Designing an antibody Fv against a DUF2147 protein

How can an antibody grip a surface where greasy side chains, charged groups and exposed backbone lie close together? That is the problem posed by the strands and glycine-rich loops of the target, a DUF2147 domain-containing protein from Roseobacteraceae. Burying nonpolar surface generally helps, but polar groups stripped of water need new partners.

Target sequence: MIRIVATLALSLATTAVPAAAQDLLGGYFAFIGTADMHNSKGVRLTNFCGILQQDRANVHKFRIRQEYDEGDPWFTTLAARQKIAADCRIGAGSEYIRNAVLRGEERYVRVQVYGWGGVPEFVVVHEGAG

Starting Fv: VH: EVQLVESGGGLVQPGGSLRLSCAASGFTFRRATMHWVRQAPGKGLEWVGAINLLIGKINYADSVKGRFTISADTSKNTAYLQMNSLRAEDTAVYYCARTTLGYFGKEFDYWGQGTLVTVSS VL: DIQMTQSPSSLSASVGDRVTITCRASQVIEVDLAWYQQKPGKAPKLLIYAANRLQSGVPSRFSGSGSGTDFTLTISSLQPEDFATYYCQQHIRPPYTFGQGTKVEIK

Structure prediction before any mutation:
């Protein structure tokens, strides 16, 4: 009386991470400085993605370019910049950046821009100093 | 065109010191990150360390921390690797490389020819 | 530190063969993965960056794929000049570690 339990492993189809979500369009380096931490009315920003959007608004709309900031081709319009506030992500190993910036620490960051057909959809932020 | 030229390699006894140079041209040196990578004879590539010249940040591999010092002279477009307390396992060809300056940013698009360091009794 | 593991360590192939080399990271590196080719006595040459982007001047028979921790370099039809050693490298954060290398030899 020996029961051989053949466990039929139904291969759960691990859905491959959909490639559909992201072409890496490119990236830019940015200095997140004090000017990025306040809106145009001088009110302190308390949301990291909002600060990151403010950085691009300062570069493109208000012509406030902090030392070490780069330009970019993706965030020249308000509609495009609003995608930063809607979906910005912190890259693996860079999680400390959110709290550092929210405490008022200035940071040099590397921003990767993802989307389709040259149209940005979200960004991933990494430490830029490495 | 972009050029990186290493120099300063040679034969040294264990415990000795050498300074390597990486002379750079064809790009804006003061905004680059310069890397040192070594390759022991018949072995793979090992990252040694780097200096981000824009912001002055320096990083080292654990195998060389405390013994090696990376520096640069932007007036000479030259990066340096000061190697102290050398050991036999530091014997390698030493390359310098730069990080890409474009939108993507961290890969090593140009390398020098390498300079041989031999640490032998 | 992020360890990079290549497989196989060596392979033999004929001109015209499709060659596949894998690279696994011990931690998530997203798409921050480069591939290099090295011939004896020469410095490494960048082939692929950001996991799947072809460096300028690199033939289109080279391609890269993967994200997260598992990556592949493919040579669709091996040419005589492709016999070399290939290295992967993560470039997400320092130390910027390399795989052990894969030597591609003439069969």
């Amino acid at each position: 009386m020996i029961r051989i339990v053949a466990t039929l492993a139904l291969s759960l189809a691990t859905t491959a991470v959909p490639a559909a979500a992201q072409d890496l369009l490119g990236g830019y380096f940015a200095f997140i400085g004090t000017a990025d931490m306040h809106n145009s009315k001088g009110v302190r920003l308390t949301n990291f993605c909002g600060i990151l959007q403010q950085d691009r608004a300062n570069v493109h709309k208000f012509r406030i370019r902090q030392e070490y900031d780069e330009g970019d081709p993706w965030f020249t319009t308000l509609a495009a910049r609003q995608k930063i506030a809607a979906d910005c992500r912190i890259g693996a190993g860079s999680e400390y950046i959110r709290n550092a910036v929210l405490r008022g620490e200035e940071r040099y960051v590397r921003v990767q821009v993802y989307g389709w057909g040259g149209v940005p959809e979200f960004v991933v932020v990494h430490e830029g100093a490495g | 065109e972009v050029q990186l030229v290493e120099s300063g390699g040679g034969l040294v006894q264990p415990g000795g010191s050498l300074r390597l140079s990486c002379a750079a041209s064809g790009f804006t040196f003061r905004r680059a990150t310069m890397h040192w990578v070594r390759q022991a004879p018949g072995k793979g590539l090992e990252w040694v360390g780097a200096i981000n010249l824009l912001i002055g940040k320096i990083n080292y591999a654990d195998s060389v921390k405390g013994r090696f010092t990376i520096s640069a002279d932007t007036s000479k477009n030259t990066a340096y690797l000061q190697m102290n307390s050398l050991r036999a396992e530091d014997t390698a060809v030493y390359y310098c490389a730069r990080t890409t300056l474009g939108y993507f940013g961290k890969e090593f698009d140009y390398w020098g020819q390498g300079t041989l360091v031999t640490v032998s009794s | 530190d992020i360890q990079m593991t290549q497989s196989p360590s060596s392979l033999s192939a004929s001109v015209g063969d499709r060659v596949t080399i894998t690279c696994r990271a011990s931690q998530v590196i997203e798409v921050d993965l480069a591939w290099y080719q090295q011939k004896p006595g020469k410095a490494p040459k960048l082939l692929i960056y950001a996991a799947n982007r072809l460096q300028s001047g690199v033939p289109s028979r080279f391609s890269g794929s993967g994200s997260g921790t598992d990556f592949t370099l493919t040579i669709s039809s091996l040419q005589p000049e492709d016999f070399a050693t290939y290295y992967c490298q993560q470039h997400i954060r320092p130390p910027y570690t390399f795989g052990q290398g894969t030597k591609v030899e003439i069969k």

All structures and binding outcomes here are computed, and none has been checked by experiment. HC and LC mark the binder's heavy and light chains, numbered sequentially rather than by an antibody scheme. Each design is made from, and compared with, the working design, meaning the best so far.

1. Q: LC D32 in CDR-L1 forms a salt bridge with target R110 and a hydrogen bond with target Q112. What does LC D32W do? A: Predicted affinity is far lower, and the complex cannot be modelled reliably. The bulky indole probably crowds a polar spot while removing the charge pair.

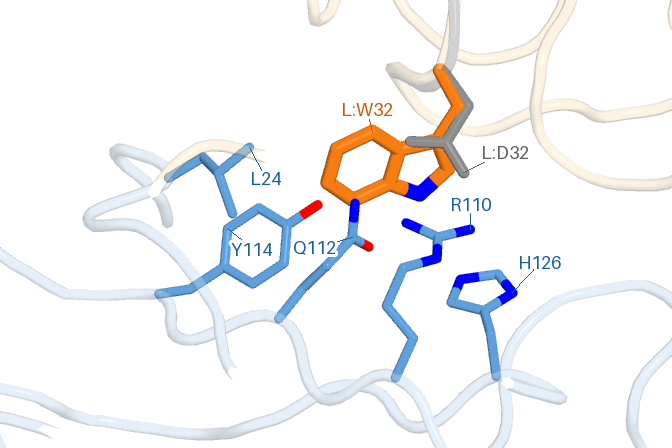
LC D32W is laid onto the starting pose, with the old side chain gray, the new one orange, and target residues, including R110 and Q112, blue. In every panel, a dashed line is a polar contact in that particular model; the text goes by what most predictions agree on, which may be fewer bonds.

2. Q: HC Y103 in CDR-H3 has no consistent target partner. How does HC Y103P fare? A: Predicted affinity is about the same, and the edit is set aside. Proline only grazes target G27, so little seems to be gained or lost.

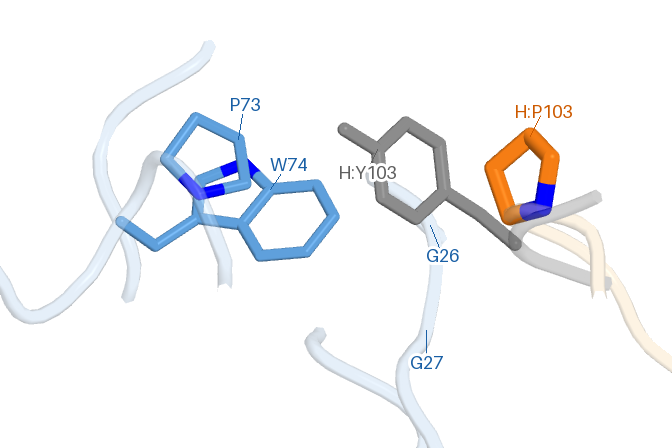
HC Y103P is shown with target G26, G27, P73 and W74.

3. Q: What about HC Y103M at that same unengaged position? A: The edit is computed to be neutral and is not kept. Methionine rests against target G26, G27 and W74, and its backbone hydrogen-bonds to that of G27. Why these contacts bring no gain is unclear.

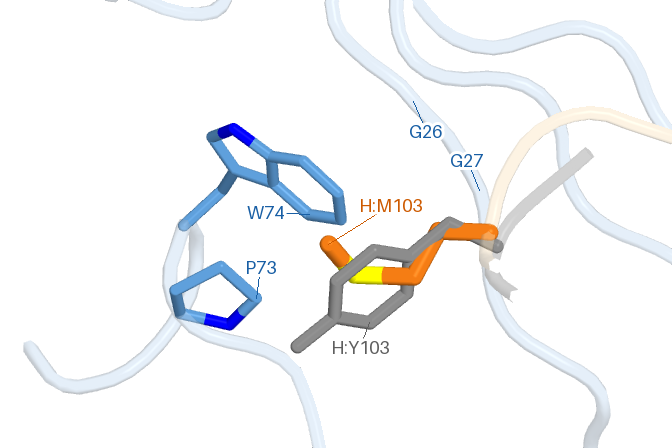
HC Y103M appears beside target G26, G27, P73 and W74.

4. Q: LC E30 in CDR-L1 hydrogen-bonds to target H126 and the backbone of target A92. What follows from LC E30R? A: It is computed to be strongly unfavorable, with no dependable binding geometry. Arginine is longer, oppositely charged and a hydrogen-bond donor, so it probably cannot stand in for an accepting carboxylate.

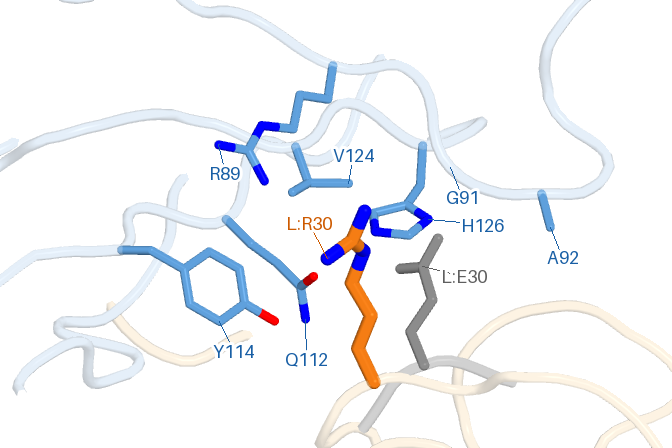
LC E30R is shown with target R89, A92 and H126.

5. Q: HC L54 lies against target Y68 and Y108, HC K106 against target R110, and LC I92 against target H126, while LC E30 bonds to target A92 and H126. What if HC L54I, HC K106E, LC E30N and LC I92W come together? A: Predicted affinity is much lower, and no trustworthy complex emerges. Tryptophan's bulk or the lost LC carboxylate could be responsible, but this design cannot separate the edits.

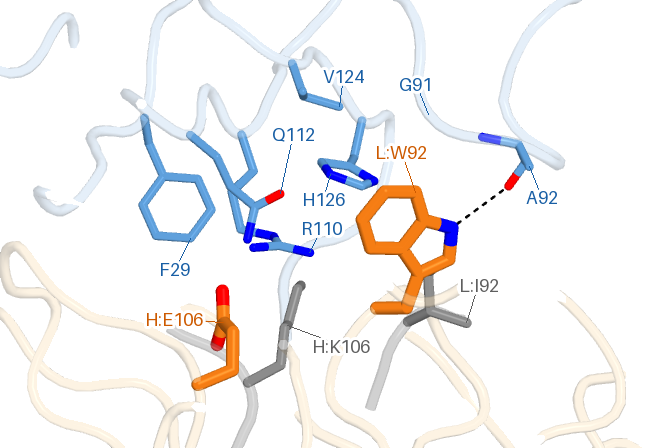
LC I92W and HC K106E appear with target F29, R110 and H126.

6. Q: What does HC L54I do alone, where the CDR-H2 leucine meets target Y68 and Y108? A: Predicted affinity is essentially unchanged, so leucine stays. Isoleucine touches the same tyrosines, and HC N52 gains contact with target A129. These rings appear to accept either aliphatic shape.

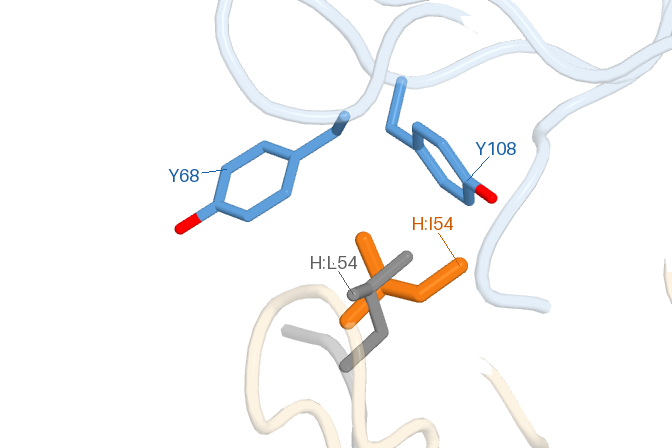
HC L54I is shown beside target Y68 and Y108.

7. Q: HC K106 in CDR-H3 lies alongside target R110. How does HC K106N compare? A: It is computed to be neutral and is left out. Asparagine contacts target A129 instead, as does HC T33, while HC I55 loses that contact. HC N52 bonds to the target A129 backbone, and HC K57 forms a salt bridge with target E127. The rearrangements may offset one another.

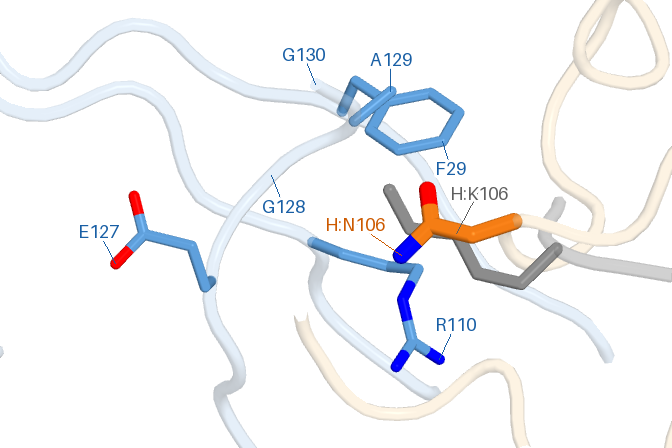
HC K106N appears with target R110, E127 and A129.

8. Q: What happens when LC D32Q replaces the aspartate paired with target R110 and Q112? A: Predicted affinity is far lower, and the Fv's placement becomes uncertain. Glutamine can still hydrogen-bond, but extra length combined with lost charge may be more than this spot tolerates.

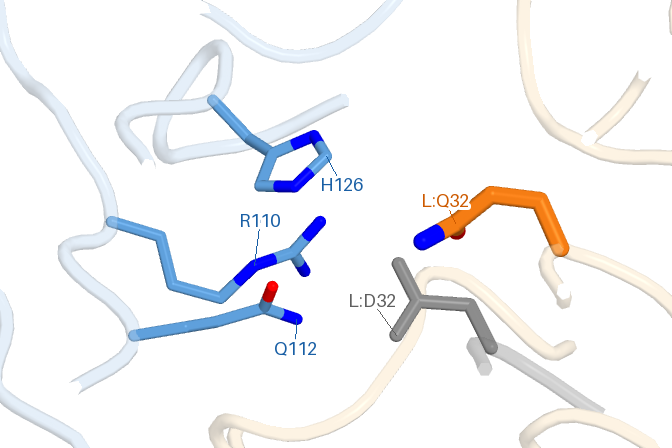
LC D32Q is shown with target R110, Q112 and H126.

9. Q: HC L54 meets target Y68 and Y108, LC E30 target A92 and H126, LC D32 target R110 and Q112, and LC R53 the backbone of target L24. What comes of combining HC L54V, LC E30D, LC D32E and LC R53N? A: The set is computed to be strongly unfavorable and yields no reliable pose. Each edit alters side-chain reach, which could misalign contacts, though none can be singled out.

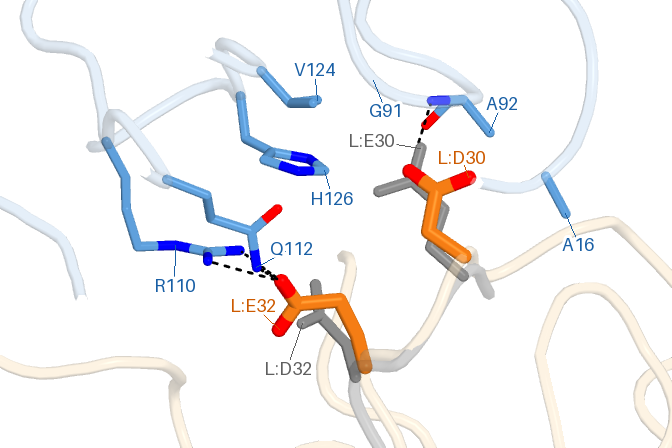
LC E30D and LC D32E appear with target A92, R110, Q112 and H126.

10. Q: And LC D32E alone, at the position bonded to target R110 and Q112? A: Predicted affinity is lower, so the starting Fv remains the working design. Glutamate preserves both the salt bridge and the hydrogen bond, but fitting its extra methylene may cost strain. Its charge could explain why it fares less badly than glutamine.

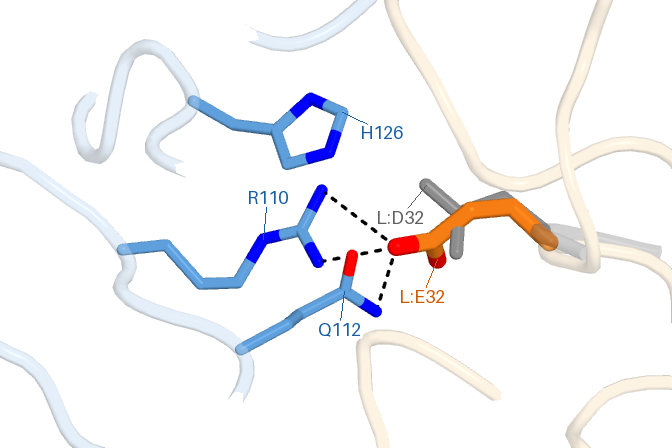
LC D32E is shown beside target R110, Q112 and H126.

11. Q: HC F104 in CDR-H3 covers target L24 and G26. What is the effect of HC F104H? A: Predicted affinity holds about level, and phenylalanine stays. Histidine makes no lasting target contact, which suggests that this ring's packing contributes little here.

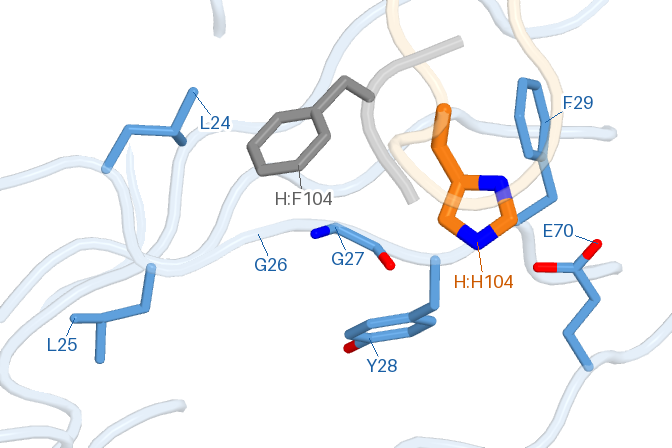
HC F104H appears with target L24, L25 and G26.

12. Q: LC P94 in CDR-L3 sits against G130, the last residue of the target sequence. What does LC P94V bring? A: Predicted affinity is higher, and this becomes the working design. Valine keeps the contact and adds a hydrogen bond between its backbone and that of target G130, while HC N59 bonds to the target A129 backbone. Proline lacks a backbone NH, so supplying one plausibly helps.

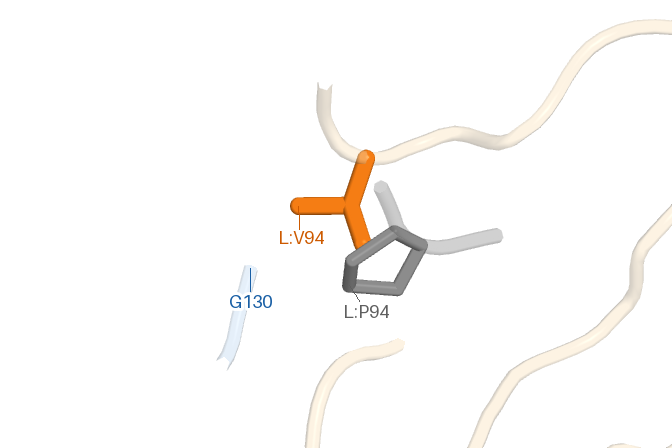
LC P94V is shown beside target G130.

13. Q: HC N52 skims target Y108, G128 and A129. HC K106 puts positive charge against target R110, LC H91 brushes that arginine, and LC D32 bonds to it and to target Q112. What do HC N52F, HC K106D, LC D32N and LC H91N do together? A: The combination is computed to be favorable, and all four enter the working design. HC F52 covers target A129 and G130, and LC N32 hydrogen-bonds to target R110 and Q112. HC D106 has no stable partner, and LC N91 only brushes target R110. HC Y103 shifts onto target G27, Y28 and F29, giving up the W74 contact and G27 backbone bond it has acquired by this stage, and HC L101 leaves target F29. Added packing and relief of charge repulsion may both help, with asparagine preserving aspartate's reach, but no edit is isolated.

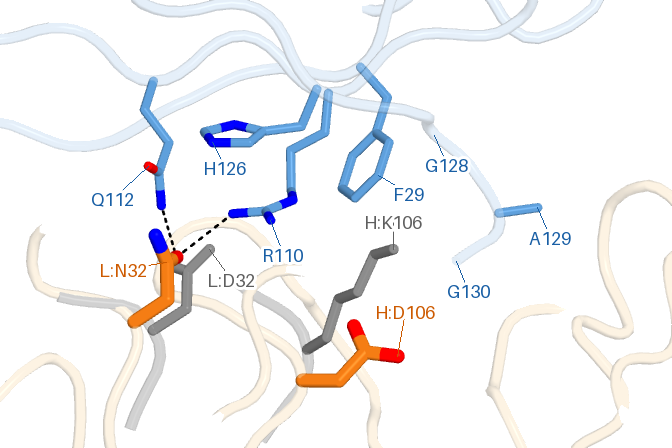
LC D32N and HC K106D appear with target F29, R110 and Q112.

14. Q: LC R93 in CDR-L3 hydrogen-bonds to the backbone of target A92. How does LC R93Y fare? A: Predicted affinity is higher, and the edit is carried forward. Tyrosine retains that bond, adds one to target H126, and lies against target G91, G93 and H126. Target R110 gains a salt bridge with HC D106, a bond to the HC G102 backbone and contact with LC I92, but loses its bond to LC N32. Target A92 loses its links to LC V28 and LC E30. The flat ring probably suits the glycine-rich loop, though the reshuffling may also contribute.

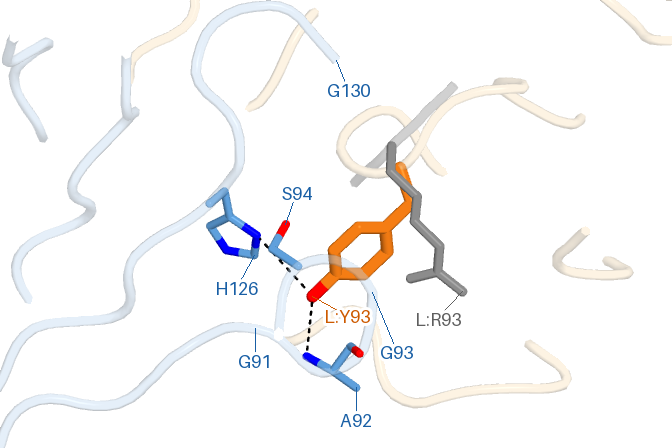
LC R93Y is shown with target G91, A92, G93 and H126.

15. Q: Neighboring LC I92 now nestles against target R110 and H126. What does LC I92Y do? A: It is computed to be strongly unfavorable, leaving no credible pose, so isoleucine stays. The space may be too tight for a large aromatic ring, which would also fit the result with tryptophan in design 5.

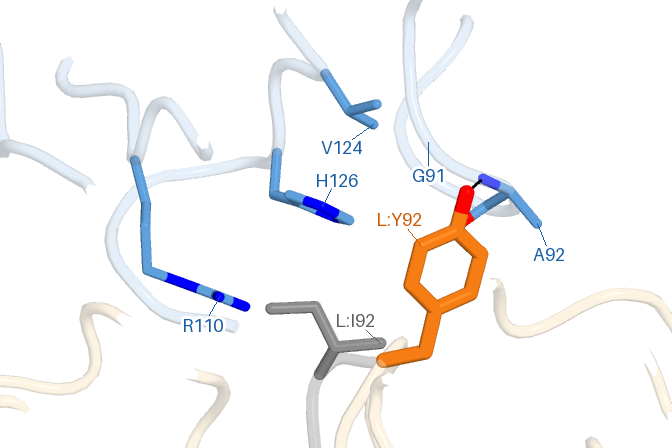
LC I92Y appears beside target R110, V124 and H126.

16. Q: HC K57 in CDR-H2 touches target A129. What follows from HC K57M? A: Predicted affinity is about the same, and lysine is retained. Methionine keeps the contact, while HC F52 loses target G130 and HC I55 loses target A129. The positive charge appears dispensable here.

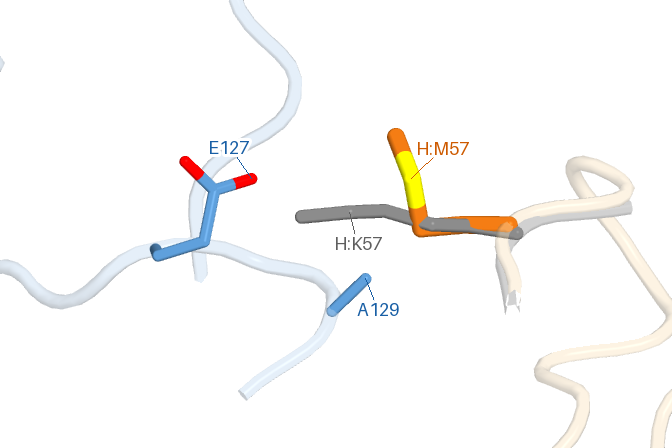
HC K57M is shown with target E127 and A129.

Design 14 is the best overall, with predicted affinity far higher than that of the start. It carries HC N52F, HC K106D, LC D32N, LC H91N, LC R93Y and LC P94V.

Final Fv: VH: EVQLVESGGGLVQPGGSLRLSCAASGFTFRRATMHWVRQAPGKGLEWVGAIFLLIGKINYADSVKGRFTISADTSKNTAYLQMNSLRAEDTAVYYCARTTLGYFGDEFDYWGQGTLVTVSS VL: DIQMTQSPSSLSASVGDRVTITCRASQVIEVNLAWYQQKPGKAPKLLIYAANRLQSGVPSRFSGSGSGTDFTLTISSLQPEDFATYYCQQNIYVPYTFGQGTKVEIK

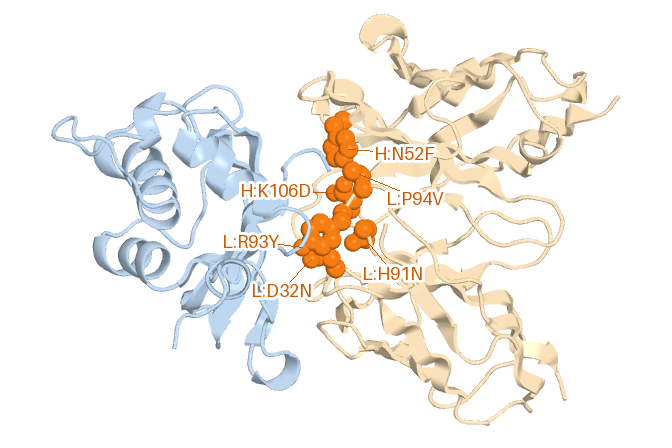
The final complex shows the target in pale blue and the binder in pale orange, with side chains that differ from the start as orange spheres.

The predictions favor a closely fitted light chain around target R110, Q112 and H126. That means a short polar side chain at LC 32 (aspartate, or asparagine alongside its companion edits), with glutamate retained at LC 30 and isoleucine at LC 92. They also favor tyrosine at LC 93, against the target's glycine-rich loop, and valine over proline at LC 94, beside target G130.

On the heavy chain, the favored design puts an aromatic ring at HC 52 over target A129 and G130, and an acid at HC 106 by target R110, although both arrive within a group of edits. HC 54, 57, 103 and 104 line the final interface but tolerate the single edits tried. The predictions argue against lengthening LC 32, placing arginine at LC 30, or putting a large aromatic ring at LC 92.